The binder here has to grip a stretch of loop in which hydrophobic side chains alternate with charged and polar ones, so it must cover nonpolar patches without stranding the charges and backbone groups beside them. The target is a pentapeptide repeat-containing protein from Hyphomicrobiales, possibly a single domain of it, and the binder is a 113-residue nanobody. All structures and outcomes are computed, with binding predicted from a model's assessment of the interface and never measured.

Target sequence: MTQAARGETRREFRIDLSGTFIRRTDLSNADLEGADLRGADCAFVNFRGANLRDAMLDGTNLKGADLTGVRNLTRAQIARAIIDDQTILPSALAE

Starting nanobody: EVQLVESGGGVVQPGGSLRLSCVASRIDFRLRFFAWYRQTPGNQRDWLATILPDGSTKYADSVKGRFTVSRDNAKNTVYLQMNSLRPEDTALYYCRDITKNYWGQGTLVTVSS

Predicted starting complex, target first:
Amino acid sequence: MTQAARGETRREFRIDLSGTFIRRTDLSNADLEGADLRGADCAFVNFRGANLRDAMLDGTNLKGADLTGVRNLTRAQIARAIIDDQTILPSALAE
Amino acid sequence: EVQLVESGGGVVQPGGSLRLSCVASRIDFRLRFFAWYRQTPGNQRDWLATILPDGSTKYADSVKGRFTVSRDNAKNTVYLQMNSLRPEDTALYYCRDITKNYWGQGTLVTVSS
């Protein structure tokens, strides 16, 4: 069974932001649950307080992004993104 | 306070066209991300299209090629041009300011003969 035949039922509410240029924007408190951010350029984006539950972050550029107070973000999600020493992680993930 | 007001809905025959408008107030419109969604009774809202501040767009497969989202920063307005309408496009259509998670009240589109 191919993945397309079995798993292609549409995600009806998933917003697609993949590959987009959103650098330096204000997404504070945004509800981005389930959002597709793969490959998006989110450098220096303000994510303070945003909900990132189940957001797809593969290859997402988060250099310099402010993730203070981001809700529902897991270490596994952030591990798939690109971060640097200017990225501010939520306290639950900062160590 | 941010307000989003959708308009342009109505009754149209299959194959017809409608243009929806979403007027935003009390925001710095140029910096905002907008999306269109629709909802049918008994179902969750479906994402249809996104437009970014630089004018770039993304579309759901179900509407790609038939719907076009655009923005006019001078009028603080987001548009959804809907062509080749089908009965299954009948729904309440919502504009969303993704940046701050604001929604309008919706505008009804009915596609029927």

Numbering runs sequentially along each chain and follows no antibody scheme. At the start, the nanobody's framework residues Gln44 and Trp47 lie along the target's Glu12 to Asp16. Phe33 in CDR1 covers the target's Ile22, Thr25 and Leu27, CDR2 faces Asp16 to Thr20, and CDR3 reaches Ile15 and the stretch from Asp26 to Asp31. Each round alters the running best and is compared with it.

Round 1 tries K58R/K100R, and the modelled interaction gets much weaker. The binder's Lys58, in CDR2, packs against the target's Asp16 and Thr20 and hydrogen-bonds to Ser18, while Lys100, in CDR3, forms a salt bridge with Asp26 and a hydrogen bond with Ser28. With the arginines, no reliable pose emerges. Positive charge is preserved, so the broader guanidinium group may fit poorly at one or both sites.

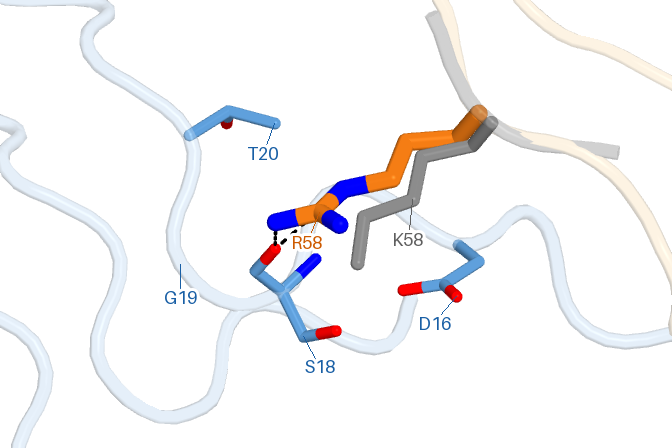
K58R near the target's Asp16, Ser18 and Thr20, with the old side chain gray, the new one orange and target residues blue. Here and below, any dashes link polar atoms that lie close in one sampled model; the text goes by what most predictions agree on, which may be fewer bonds.

With L52R in round 2, the predicted interaction weakens sharply. Leu52 in CDR2 rests on the target's Thr20, whereas the arginine variant has no dependable placement. A long, charged side chain probably suits this small packing contact badly.

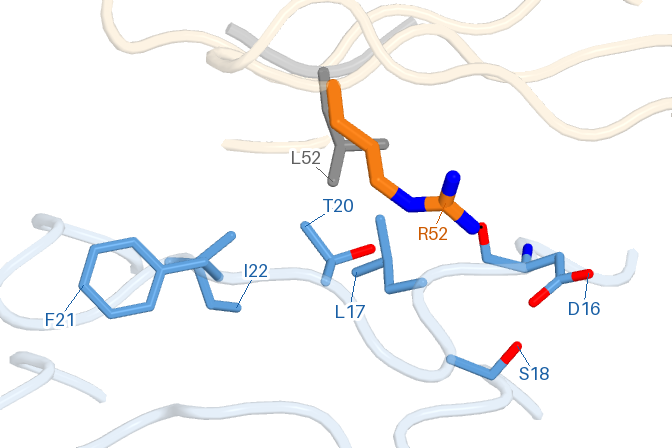
L52R beside the target's Thr20, Phe21 and Ile22.

Round 3 makes K100H, which gives a weaker modelled interaction. The salt bridge to the target's Asp26 and the hydrogen bond to Ser28 disappear, and histidine only grazes Ser28 and Asn29. Being shorter and mostly neutral, it likely cannot do the job of lysine's amine.

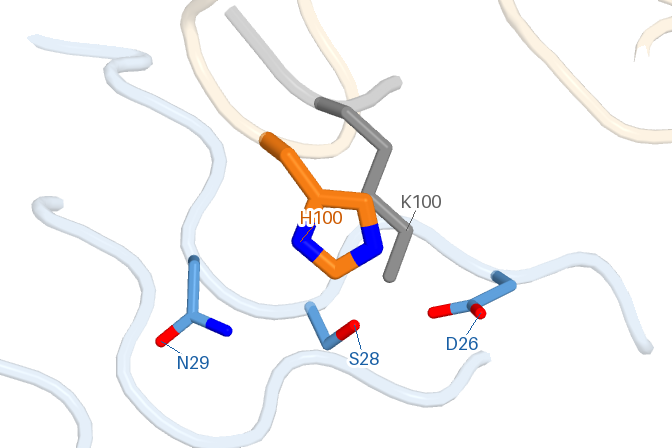
K100H with the target's Asp26, Ser28 and Asn29.

T99I/N101S, both in CDR3, come in round 4, and the computed interaction gets weaker. Isoleucine packs on the target's Leu27 as threonine does, and serine brushes Asp31 as asparagine does. Farther away, the binder's Trp47 loses its packing on Phe13. The local contacts do not explain the result, and neither change can be singled out.

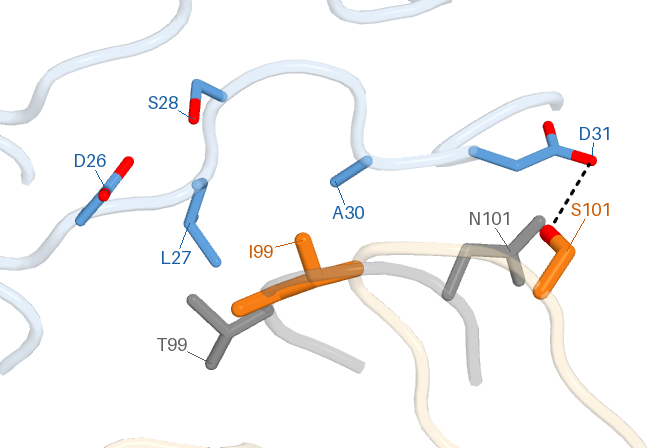
T99I/N101S facing the target's Asp26, Leu27 and Asp31.

Round 5 brings F33L/T50L, and the modelled interaction gets stronger. In CDR2, Thr50 only skims the target's Ile15, Asp16 and Leu17, but Leu50 packs against Leu17. In CDR1, the packing of Phe33 on Ile22, Thr25 and Leu27 gives way to light contact between Leu33 and Leu17, Ile22 and Thr25. The new leucine-to-leucine contact is a plausible source of the gain, though the changes are not separated. Both are carried forward.

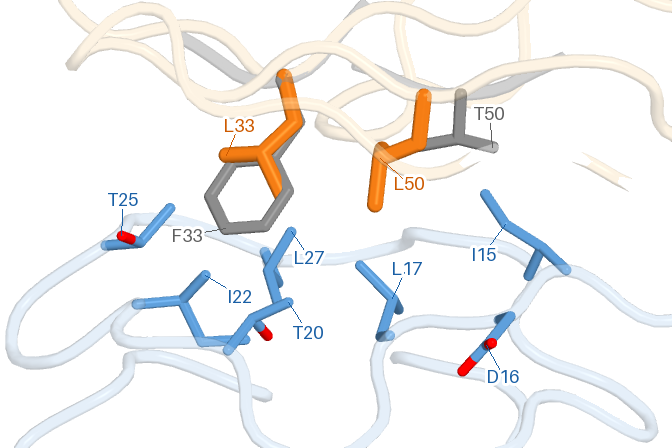
F33L/T50L among the target's Ile15, Leu17, Ile22, Thr25 and Leu27.

In round 6, R32Y/N101S makes the predicted interaction weaker. Position 32 in CDR1 has no lasting contact with the target as either residue. Asn101 by now packs on the target's Asp31, and serine only grazes Asn29, Ala30 and Asp31. That looser contact may matter in this setting, but the tyrosine could also contribute.

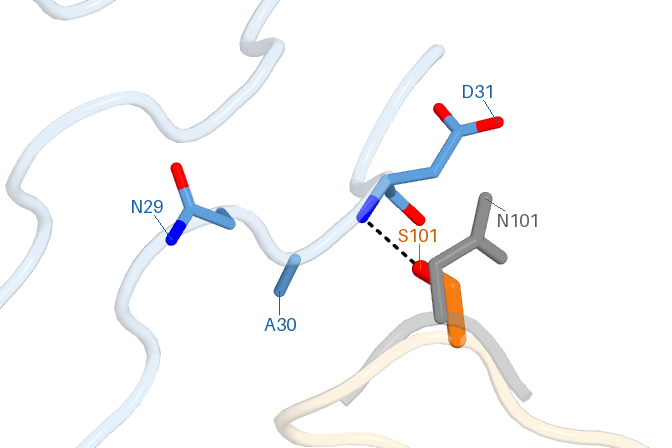
N101S near the target's Asn29, Ala30 and Asp31.

Round 7 combines R32Y/T99N, and the modelled interaction strengthens. Tyr32 again makes no persistent contact. Asn99 keeps threonine's packing on the target's Leu27 and adds a hydrogen bond to the backbone of Asp26. An amide suits an exposed backbone group, so this bond may account for the gain, although an indirect effect of Tyr32 remains possible. Both changes join the running best.

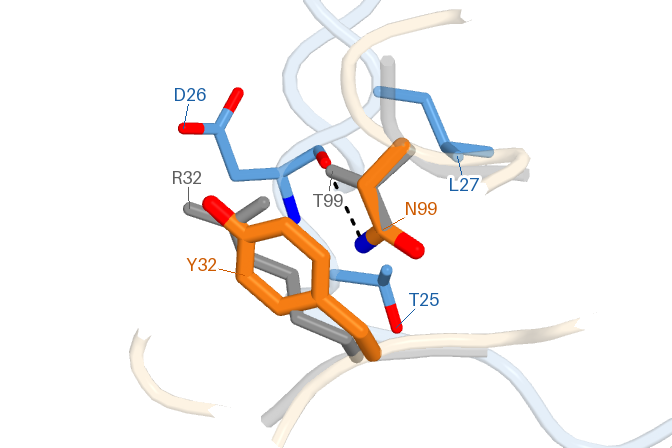
R32Y/T99N with the target's Thr25, Asp26 and Leu27.

After K58S in round 8, the computed interaction is far weaker. In the running best, Lys58 forms a salt bridge with the target's Asp16, packs on Asp16 and Thr20, and hydrogen-bonds to both the side chain and backbone of Ser18. The serine variant finds no reliable pose, presumably because it lacks the reach and charge to tie these groups together.

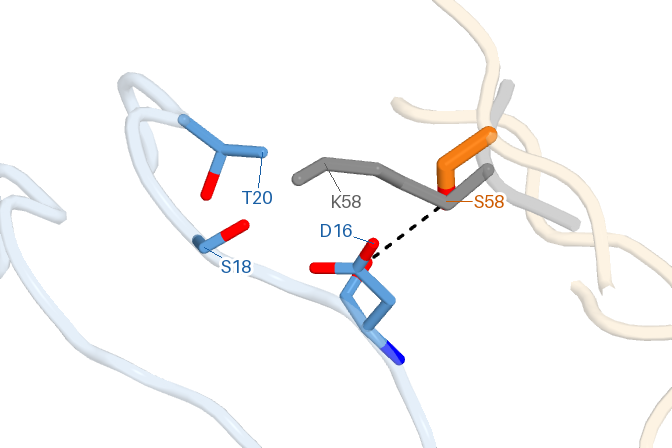
K58S opposite the target's Asp16, Ser18 and Thr20.

Round 9 tests L50K, and the modelled interaction gets much weaker. Leu50 packs on the target's Leu17, but with lysine the model cannot place the binder with confidence. Burying a charge against a hydrophobic side chain is the likely cost.

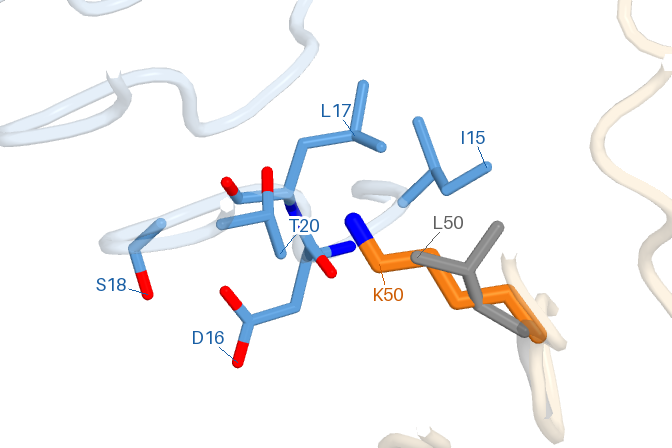
L50K laid onto the earlier design's pose, near the target's Ile15, Asp16 and Leu17.

L50Y follows in round 10 and greatly weakens the predicted interaction. The packing on the target's Leu17 again gives way to an uncertain pose. Tyrosine is largely nonpolar, so the result suggests that its rigid bulk or its hydroxyl does not fit where leucine does.

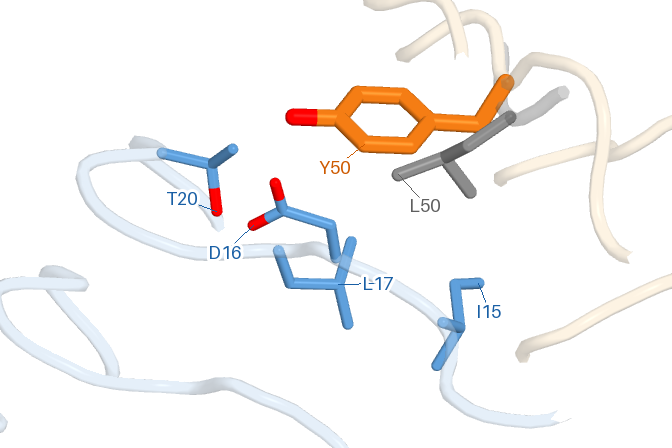
L50Y beside the target's Ile15, Leu17 and Thr20.

Round 11 introduces L33H/I98E, and the modelled interaction becomes far weaker. Leu33 lightly touches the target's Leu17, Ile22 and Thr25, and Ile98 in CDR3 packs on Ile15. The variant has no trustworthy pose. Both changes put polar groups against mostly hydrophobic surface, and either could be responsible.

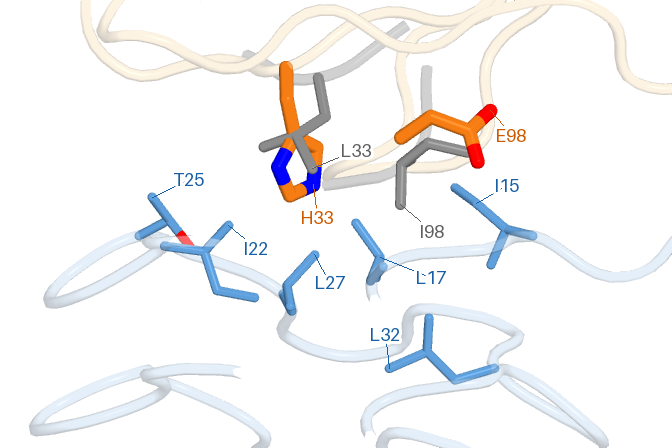
L33H/I98E among the target's Ile15, Leu17, Ile22 and Leu27.

With N99I/K100E in round 12, the computed interaction gets much weaker. Ile99 packs on the target's Asp26 but loses asparagine's backbone hydrogen bond and its contact with Leu27. Glu100 makes no stable contact where lysine has a salt bridge to Asp26, and may be repelled by that carboxylate. The two losses cannot be weighed separately.

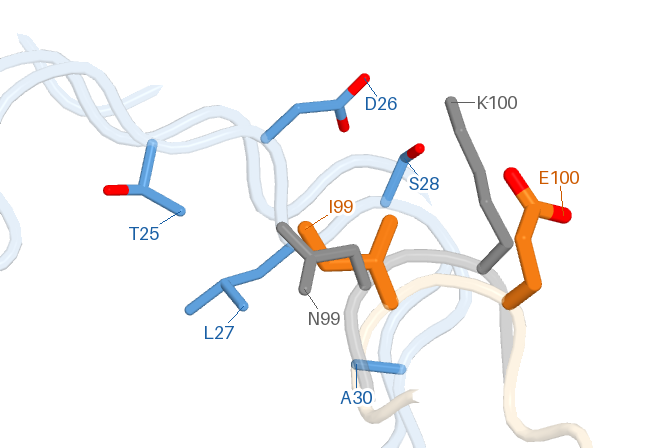
N99I/K100E facing the target's Asp26, Leu27 and Ser28.

Round 13 makes N99G alone, leaving the modelled interaction far weaker. Glycine only skims the target from Asp26 to Ala30, without the hydrogen bond to Asp26 or the packing on Leu27. The binder's Leu33 gains packing on Thr25, which does not compensate. The asparagine side chain appears to anchor CDR3, and glycine may also loosen the loop.

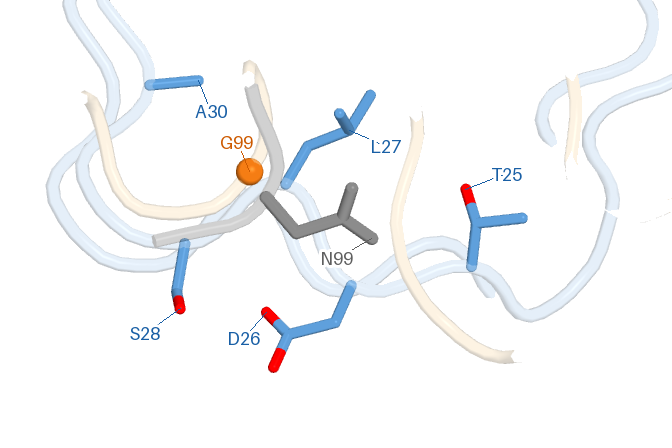
N99G near the target's Asp26, Leu27, Ser28 and Ala30.

I98L/K100A in round 14 weakens the predicted interaction by a wide margin. Leu98 still packs on the target's Ile15, but Ala100 loses the salt bridge to Asp26 and has no steady partner. New contacts appear, with the binder's Tyr32 on Asp26, Leu33 on Thr25 and Asn99 hydrogen-bonded to the Ser28 backbone. The missing lysine is the likelier cause, in keeping with round 3, though I98L is not tested alone.

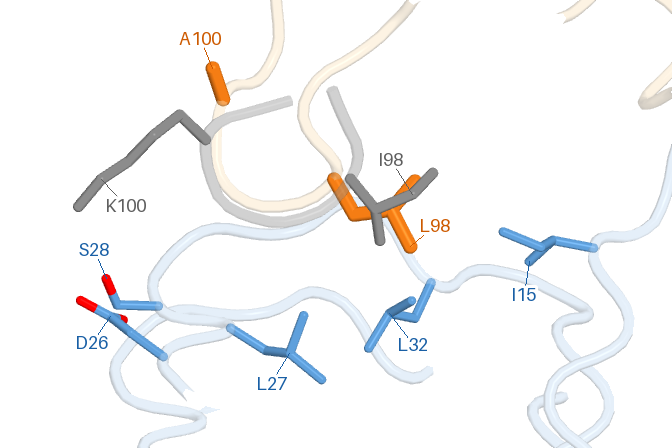
I98L/K100A with the target's Ile15, Asp26 and Ser28.

Round 15 tries N101Y, and the modelled interaction gets much weaker. Tyrosine keeps the packing on the target's Asp31 and adds hydrogen bonds to Arg71 and the Asn29 backbone. Elsewhere, the binder's Tyr32 now packs on Asp26 and Leu50 on Ile15, while Arg96 trades its hydrogen bond to the Asp31 backbone for a salt bridge with that residue. However, Lys100 loses its salt bridge to Asp26, and Gln44 comes off Phe13. The large ring seems to win its contacts by shifting the binder away from more valuable ones.

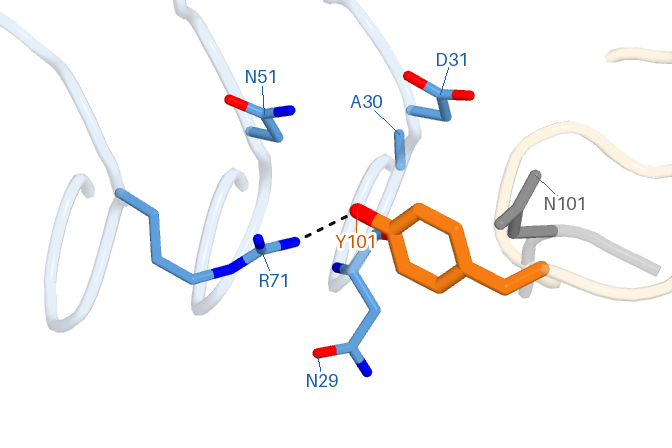
N101Y with the old binder laid onto the new pose, near the target's Asn29, Asp31 and Arg71.

In round 16, N101S on its own makes the modelled interaction stronger. Where asparagine packs only on the target's Asp31, serine packs on Ala30 and Asp31 and hydrogen-bonds to the Asp31 backbone, although the binder's Lys58 loses its packing on Thr20. The change is carried forward. Serine makes only light contact in rounds 4 and 6, so its value seems to depend on its neighbours. This design differs from the round 6 variant solely by T99N, suggesting that Asn99 positions the loop so that a small side chain can settle against the target.

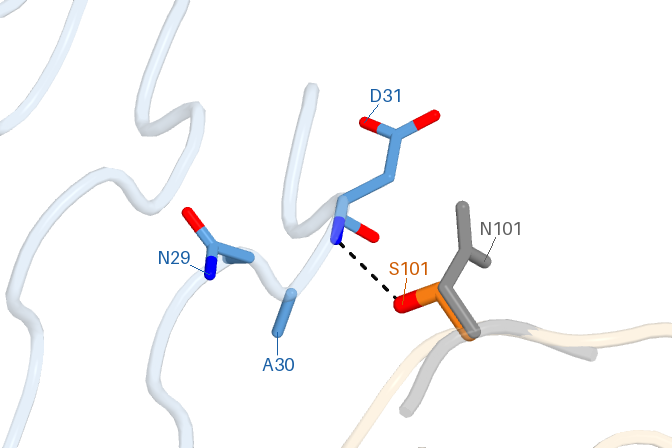
N101S against the target's Asn29, Ala30 and Asp31.

Round 17 applies L50F/S101K, and the computed interaction gets far weaker. Leu50's packing on the target's Leu17 and Ser101's contacts with Ala30 and Asp31 are replaced by no dependable pose. Both side chains grow, and crowding at either would agree with the tyrosine results at these positions.

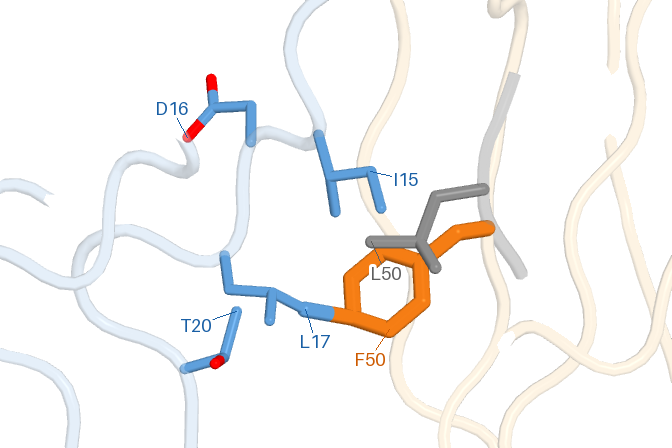
L50F near the target's Ile15, Asp16, Leu17 and Thr20.

The best design overall is that of round 16, carrying R32Y/F33L/T50L/T99N/N101S. Its modelled interaction is much stronger than that of the starting nanobody, and its interface is predicted with confidence.

Final nanobody: EVQLVESGGGVVQPGGSLRLSCVASRIDFRLYLFAWYRQTPGNQRDWLALILPDGSTKYADSVKGRFTVSRDNAKNTVYLQMNSLRPEDTALYYCRDINKSYWGQGTLVTVSS

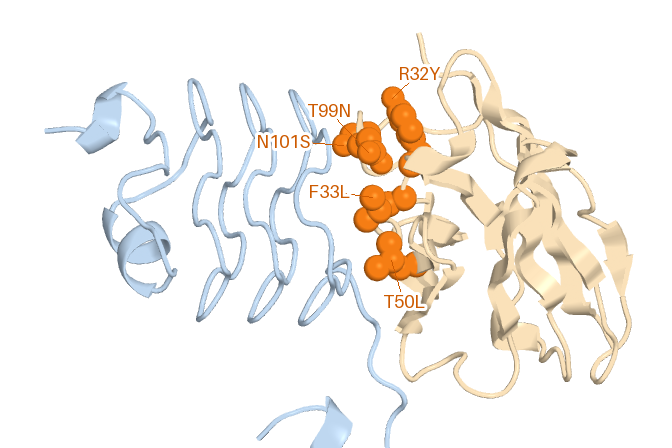
The whole final complex, with the target pale blue, the binder pale orange and the side chains that differ from the start as orange spheres.

For this target, the predictions favor a hydrophobic centre flanked by well-placed polar groups. The centre is the binder's Leu50 on the target's Leu17, Ile98 on Ile15, and Leu52 on Thr20 and Ile22. Lysine is favored at 58, bridging Asp16 and Ser18, and at 100, bridging Asp26 and Ser28. CDR3 also engages the target's backbone, with Asn99 at Asp26, and Arg96 and the small Ser101 at Asp31, the serine helping only alongside Asn99. Framework residues 43, 44, 46, 47, 60 and 61 line the target's Arg11 to Asp16 but are never varied, and the separate worth of Tyr32 and Leu33 is unresolved. The predictions argue against charges in the hydrophobic centre, aromatic rings at 50, bulk at 101, removing the amide at 99 and replacing either lysine, even when a change adds contacts elsewhere.